The target was a SPOR domain-containing protein from Rhodobacterales.

Target sequence: MKASLSAEDAAVTAAIDAVSRQLSAAVTREVPADTIPKGTRLVQLGAFDSPEIAREQWDKLNRRFAVYLGSKDRVVQKATSGGRVFYRLRAMGFEDIADARRFCSALVSEKADCIPVVTR

Starting nanobody, numbered sequentially along the chain: QVQLVESGGGLVQAGGSLRLSCAASGSISSVDFMGWYRQAPGKERELVAAIIGGDFAYYADSVKGRFTISRDNAKNTVYLQMNSLKPEDTAVYYCNFRRLNNGLSPAGAPDYWGKGTPVTVSS

Predicted starting complex, target first:
């Protein structure tokens, strides 16, 4: 639905596509939640009924946001609330809270869930 | 208003090296694309190299292995190291900083350009 891109805009789009393909082809690194030091800045991307569903959502998000998500480590954390088991999908690799907030602002502006969090 | 200032251009013999710098003269908005374009006489401006999404480098096929892009976030400065220069690299080189829409496209975002720095590679 957008108008024709300028030659410069088209070149930027092609460069983004090239980088995104490299990042999407890389094997996703998953960090076990119990190895993450307390006080680590993460973002939470959602909560799901199974680890498989959480990982499927990561793949969907990575296709949309490879330039942001492709360099981050996937974290799938089992949690319990009210006797109910669920799985948090999180991303790791942020330098500080400002970095995590910038990441989440980009996703939220495109209607994807994202909340900065700190491990306890 | 923010200005980008390029430096490091000049005249060099084929096989030589140059290092271009691009620095912002003031506060810049959040940007996630920092790139170098070049334009030779009678040709369209082309993207040569870029840093995308922080630290991911893109290079045009014509410069891969010869050019290296880097940045210094503390100084809001981007560099282009150009080695093994060829006469075909003769052009005016422009730096461009911009924000990407959702990380996927260049649309509706602040866009900063330098005035250009000429590079001439003699045979």
């Amino acid at each position: 639905m957008k108008a024709s891109l300028s030659a410069e805009d088209a070149a930027v789009t092609a460069a983004i596509d090239a980088v995104s393909r490299q990042l999407s082809a890389a094997v996703t690194r998953e960090v076990p939640a119990d190895t993450i030091p307390k006080g680590t800045r993460l973002v939470q991307l959602g909560a799901f009924d199974s680890p498989e569903i959480a990982r499927e959502q990561w793949d969907k998000l990575n296709r949309r946001f490879a330039v942001y998500l492709g360099s981050k480590d996937r974290v799938v954390q089992k949690a319990t609330s009210g006797g109910r088991v669920f799985y948090r999908l999180r991303a790791m690799g942020f330098e500080d809270i400002a970095d995590a907030r910038r990441f989440c602002s980009a996703l939220v502006s495109e209607k994807a869930d994202c909340i900065p969090v700190v491990t306890r | 208003q923010v200005q980008l200032v390029e430096s490091g251009g000049g005249l060099v013999q084929a096989g030589g090296s140059l290092r271009l710098s691009c620095a912002a003269s003031g506060s810049i908005s959040s940007v996630d694309f920092m790139g170098w374009y070049r334009q030779a006489p009678g040709k369209e401006r082309e993207l040569v190299a870029a840093i995308i999404g922080g630290d991911f480098a893109y290079y045009a096929d014509s410069v891969k292995g010869r050019f290296t892009i880097s940045r210094d976030n503390a100084k809001n400065t981007v560099y282009l190291q150009m080695n093994s220069l060829k006469p075909e690299d003769t052009a005016v080189y422009y730096c461009n900083f911009r924000r990407l829409n959702n990380g996927l496209s260049p649309a509706g975002a602040p866009d900063y350009w330098g005035k250009g720095t000429p590079v001439t590679v003699s045979s």

All structures and outcomes described here were computed, and none was tested experimentally.

## Design 1: Positions 30, 105 and 111

With Ser30→Glu, Ser105→Arg and Asp111→Arg, the nanobody's predicted affinity rose above that of the starting design. In CDR3, Ser105 had only grazed target Ile16, and Asp111 had lacked a steady partner. The new arginines formed salt bridges, Arg105 with target Glu110 and Arg111 with target Glu8, while position 30 in CDR1 made no steady contact in either form. Positive charge plausibly suited these acidic residues, although no substitution could be credited alone. This became the current lead.

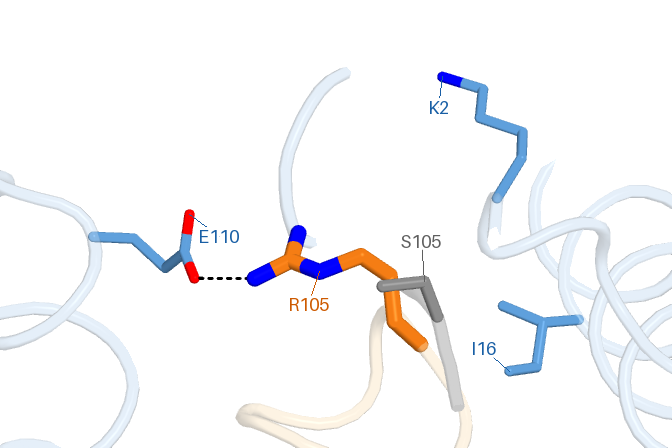
Ser105→Arg is shown with target Lys2, Ile16 and Glu110, with the old side chain gray, the new one orange and target residues blue. Only one of the repeated predictions is pictured each time, with dashes for its possible hydrogen bonds; some don't hold up in repeat predictions, and the text doesn't count them.

## Design 2: Position 56

The model suggested that Phe56→Val enhanced recognition of the target. This CDR2 phenylalanine had spread across target Val19, Leu23, Val67, Gly70 and Ser71. Valine touched only Val19 and Leu23, while neighboring binder Asp55 gained a salt bridge with target Lys72. A compact hydrophobic group may have let the loop settle more comfortably, and the substitution was kept.

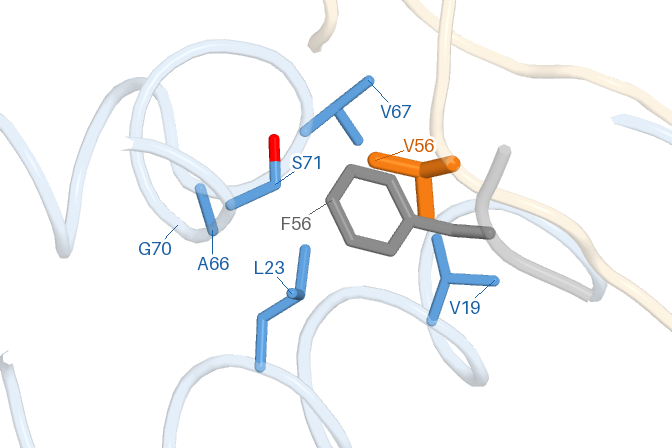
Phe56→Val is shown with target Val19, Leu23, Val67 and Ser71.

## Design 3: Position 58

In the modelled complex, Tyr58→Arg was a strongly affinity-reducing change. Both side chains lay against target Ala15, Ala18 and Val19, so the contacts alone explained little. This nonpolar helical surface probably suited an aromatic ring better than a flexible, charged side chain. Tyr58 was retained.

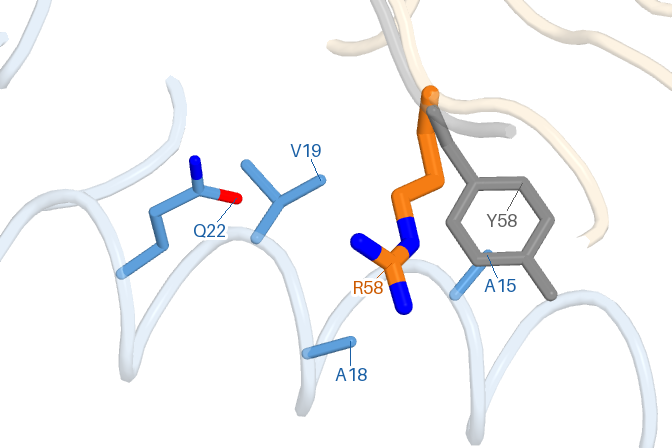
Tyr58→Arg is shown with target Ala15, Ala18, Val19 and Gln22.

## Design 4: Position 55

The Asp55→Ser variant's predicted affinity stayed about level with the current lead. Aspartate had made a hydrogen bond to target Ser71 and a salt bridge with Lys72, whereas serine merely brushed both. These polar interactions apparently added little, perhaps because water competed for them. The lead kept Asp55.

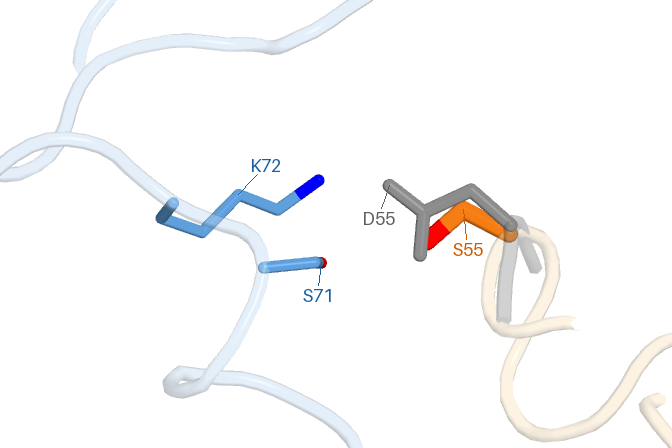
Asp55→Ser is shown with target Ser71 and Lys72.

## Design 5: Positions 33, 53 and 103

The model suggested that Phe33→Trp, Gly53→Ser and Gly103→Leu together enhanced recognition. In CDR1, Phe33 had rested on target Val12, and the larger tryptophan reached Ala15 and Ile16 as well. Position 53 remained marginal, while Leu103 replaced glycine's glancing contacts with packing against target Glu110. Binder Leu104 also gained contact with target Ile16. Fuller hydrophobic coverage was a plausible explanation, though the individual contributions were not separated. This became the current lead.

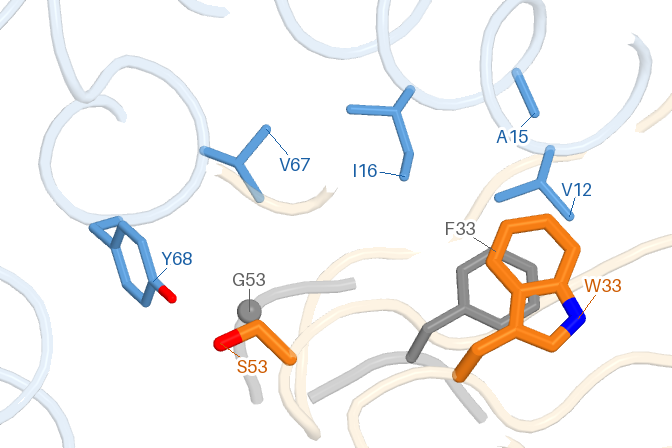
Phe33→Trp and Gly53→Ser are shown with target Val12, Ala15, Ile16, Val67 and Tyr68.

## Design 6: Position 56

Val56→Phe was predicted to be a strongly affinity-reducing change. The restored ring added target Leu23 and Ser71 to valine's contacts with Val19 and Val67, but binder Asp55 lost its salt bridge. Since design 4 had tolerated that loss, awkward accommodation of the ring seemed the likelier cause. Touching more residues did not ensure a better fit, and Val56 stayed.

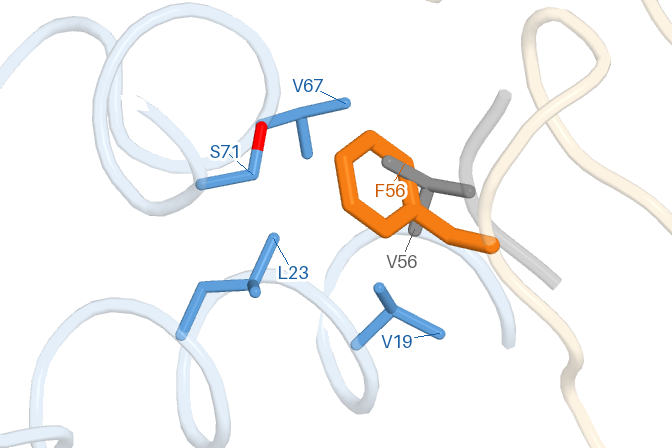
Val56→Phe is shown with target Val19, Leu23, Val67 and Ser71.

## Design 7: Position 33

The Trp33→Glu variant's predicted affinity sank far below the current lead, and the model could not place the binder reliably. Tryptophan had covered target Val12, Ala15 and Ile16. Glutamate presumably left this hydrophobic patch poorly covered and offered a charge that was costly to bury. Trp33 was retained.

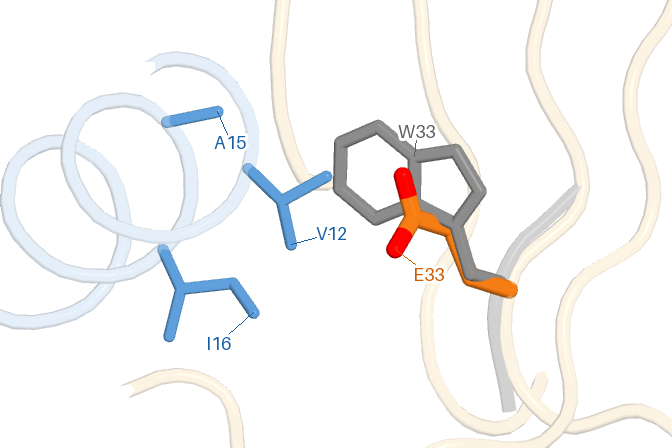
Trp33→Glu is shown with target Val12, Ala15 and Ile16, with the variant laid onto the earlier design's pose.

## Design 8: Position 57

The model suggested that Ala57→Thr did not appreciably affect recognition. Either residue only skimmed target Val19, so this CDR2 position probably lay too far from the surface for the added hydroxyl and methyl groups to matter. The lead was unchanged.

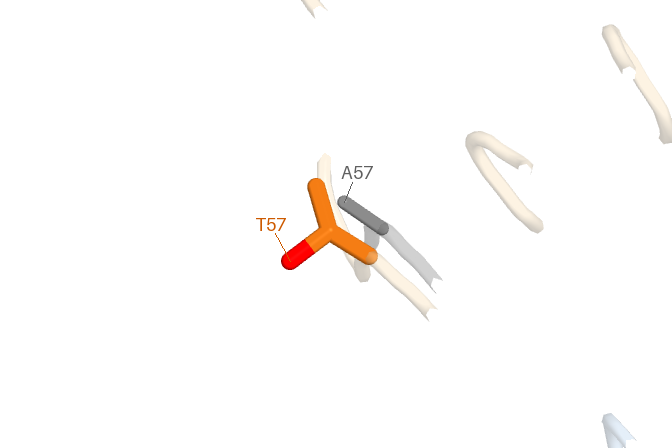
Ala57→Thr is shown, with no target residue close enough to be drawn.

## Design 9: Positions 56, 98 and 103

Together, Val56→Tyr, Arg98→Lys and Leu103→Pro were predicted to reduce affinity greatly. In the lead, Val56 had touched target Val19 and Val67, Arg98 had paired with target Asp9, and Leu103 had leaned on target Glu110. The variant yielded no dependable binding geometry. Renewed bulk at 56, altered salt-bridge geometry or a proline-constrained CDR3 could each have contributed. None was carried forward.

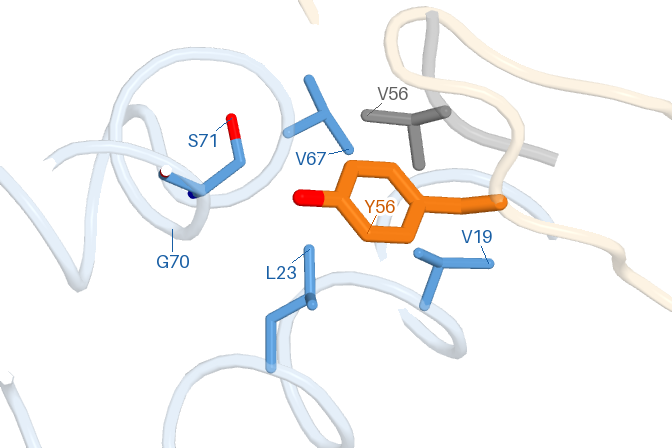
Val56→Tyr is shown with target Val19, Leu23, Val67 and Ser71.

## Design 10: Positions 30, 58 and 103

With Glu30→Gln, Tyr58→Glu and Leu103→His, predicted affinity fell far below the current lead. Gln30 made closer contact with target Arg102, but His103 largely lost leucine's hold on target Glu110. Glu58 kept tyrosine's contacts with target Ala15 and Val19, again placing charge on a nonpolar surface. That mismatch was a reasonable suspect, although it was not isolated here. The lead stood.

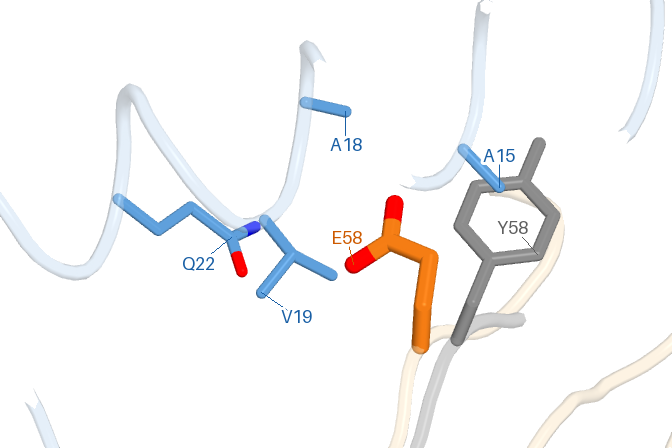
Tyr58→Glu is shown with target Ala15, Ala18, Val19 and Gln22.

## Design 11: Position 32

The model suggested that Asp32→Asn enhanced recognition. Neither side chain held a steady target contact, so direct interactions did not explain the gain. Elsewhere, binder Leu100 engaged target Val12 and Ile16, and binder Val56 reached target Leu23. Removing a negative charge may have helped indirectly, and this became the current lead.

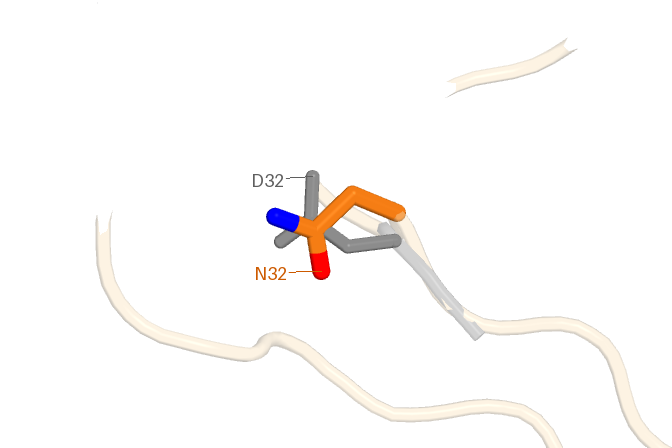
Asp32→Asn is shown, with no target residue close enough to be drawn.

## Design 12: Positions 98, 100 and 104

In the modelled complex, Arg98→Tyr, Leu100→Ile and Leu104→Phe amounted to a strongly affinity-reducing change. The pose shifted, and Tyr98 touched target Val12 in place of arginine's salt bridges to Glu8 and Asp9. Ile100 kept target Ile16 but lost Val12. Whereas Leu104 had nestled among target Ile16, Val67 and Tyr68, phenylalanine lay against Arg63 and Arg64. Charge pairing and hydrophobic fit both appeared to suffer, and the substitutions were discarded.

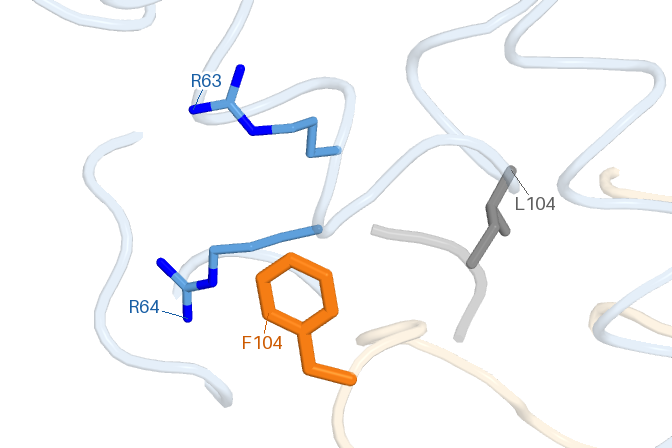
Leu104→Phe is shown with target Arg63 and Arg64, with the old binder laid onto the new pose.

## Design 13: Position 100

With Leu100→Ile alone, predicted affinity dropped far below the current lead. Isoleucine again kept target Ile16 and lost Val12, while binder Trp33 lost target Ile16 and binder Asn102 lost its backbone hydrogen bond to target Tyr68. Because the two isomers differ in branching, this site seemed to depend on shape as well as hydrophobicity. Leu100 stayed.

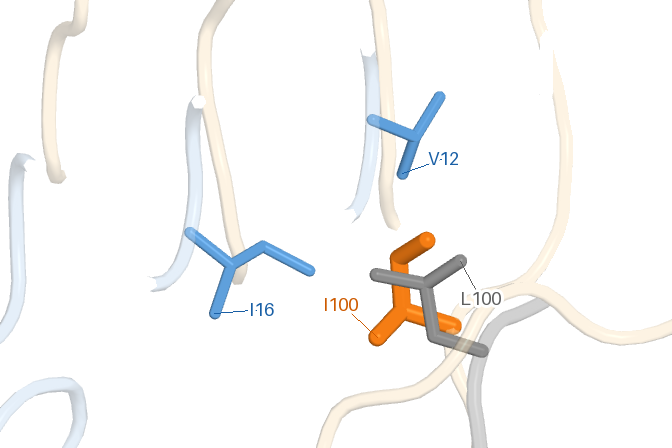
Leu100→Ile is shown with target Val12 and Ile16.

## Design 14: Positions 58, 100 and 104

The model suggested that Tyr58→Lys, Leu100→Asn and Leu104→Phe severely hindered recognition. The binder adopted a different pose, in which Lys58 kept target Val19 but lost Ala15. Asn100 left target Val12 and Ile16 for Ala106 and a hydrogen bond to target Ser105. Phe104 lost target Ile16 and Val67, lying against Phe65, Tyr68 and Glu110. The new contacts apparently could not replace the hydrophobic anchors, and the lead was retained.

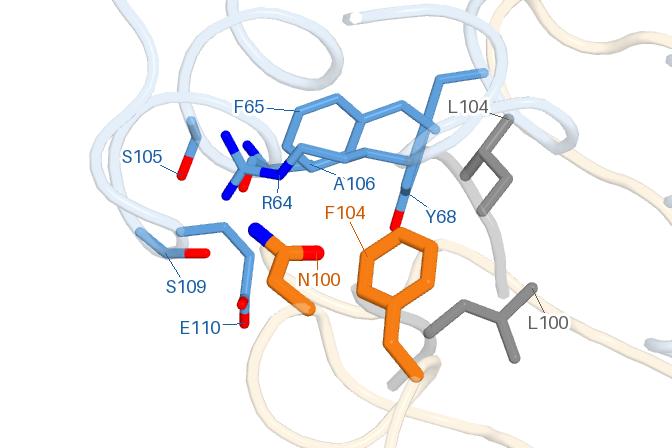
Leu104→Phe and Leu100→Asn are shown with target Phe65, Tyr68, Ser105, Ala106 and Glu110, with the old binder laid onto the new pose.

## Design 15: Position 100

Leu100→Arg was predicted to be a strongly affinity-reducing change. The pose shifted, and leucine's packing with target Val12 and Ile16 gave way to a backbone hydrogen bond with Tyr68. Arginine was probably too long and polar for the site, so leucine was kept.

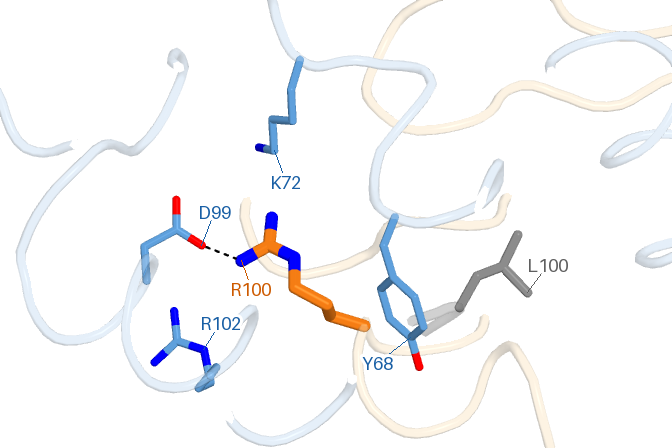
Leu100→Arg is shown with target Tyr68, Lys72, Asp99 and Arg102, with the old binder laid onto the new pose.

## Design 16: Positions 56, 58 and 103

With Val56→Phe, Tyr58→Trp and Leu103→Asn, predicted affinity sank far below the current lead. Phe56 added target Val19 and Ser71 to valine's contacts, Trp58 touched target Ala15 and Val19 as tyrosine had, and Asn103 kept leucine's contact with target Glu110 while adding a hydrogen bond. Phe56 had already been unfavorable alone and might have accounted for the decline, leaving the other substitutions unresolved. None was adopted.

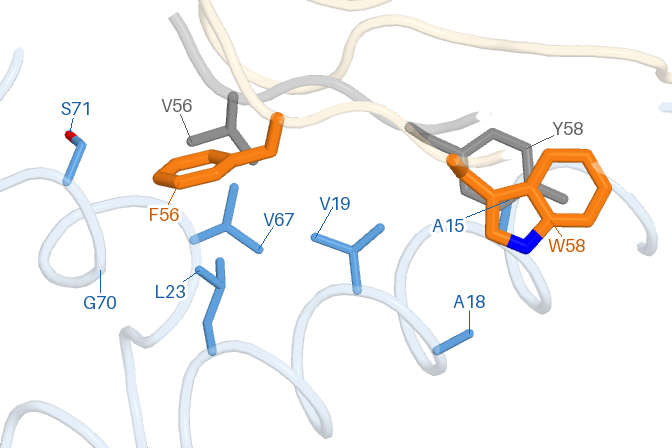
Val56→Phe and Tyr58→Trp are shown with target Ala15, Val19, Leu23, Val67 and Ser71.

## What the predictions favored

Design 11 was the best overall, with a confidently modelled interface and predicted binding far better than at the start. It carried Ser30→Glu, Asp32→Asn, Phe33→Trp, Gly53→Ser, Phe56→Val, Gly103→Leu, Ser105→Arg and Asp111→Arg.

Final sequence: QVQLVESGGGLVQAGGSLRLSCAASGSISEVNWMGWYRQAPGKERELVAAIISGDVAYYADSVKGRFTISRDNAKNTVYLQMNSLKPEDTAVYYCNFRRLNNLLRPAGAPRYWGKGTPVTVSS

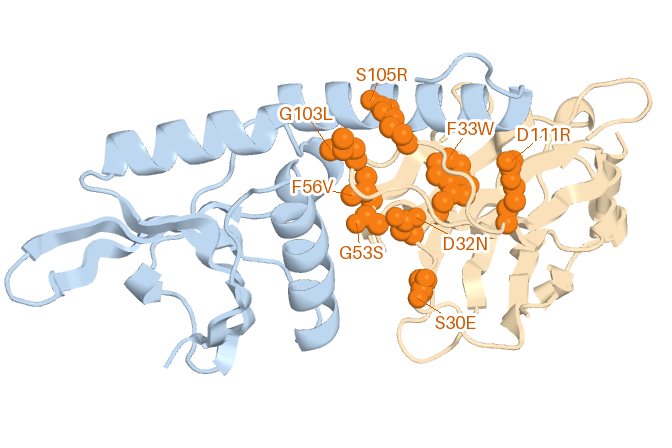
The final complex is shown with the target pale blue, the binder pale orange and side chains differing from the start as orange spheres.

The predictions favored close hydrophobic coverage of target Val12, Ala15, Ile16, Val19, Leu23 and Val67. The binder supplied it with aromatic rings at Trp33 and Tyr58, a compact valine at 56, and Leu100, supported by Ile52 and Leu104. Arginines complemented the acidic residues nearby: binder Arg98 and Arg111 paired with target Glu8 and Asp9, and binder Arg105 paired with target Asp17 in the final model, rather than Glu110 as earlier. Binder Asn102 added hydrogen bonds to target Tyr68 and Ser109.

Binder positions 55 and 57 tolerated the small polar replacements tried. The predictions argued against charged side chains at 33, 58 and 100, a bulky ring at 56, and even the modest change from leucine to isoleucine at 100.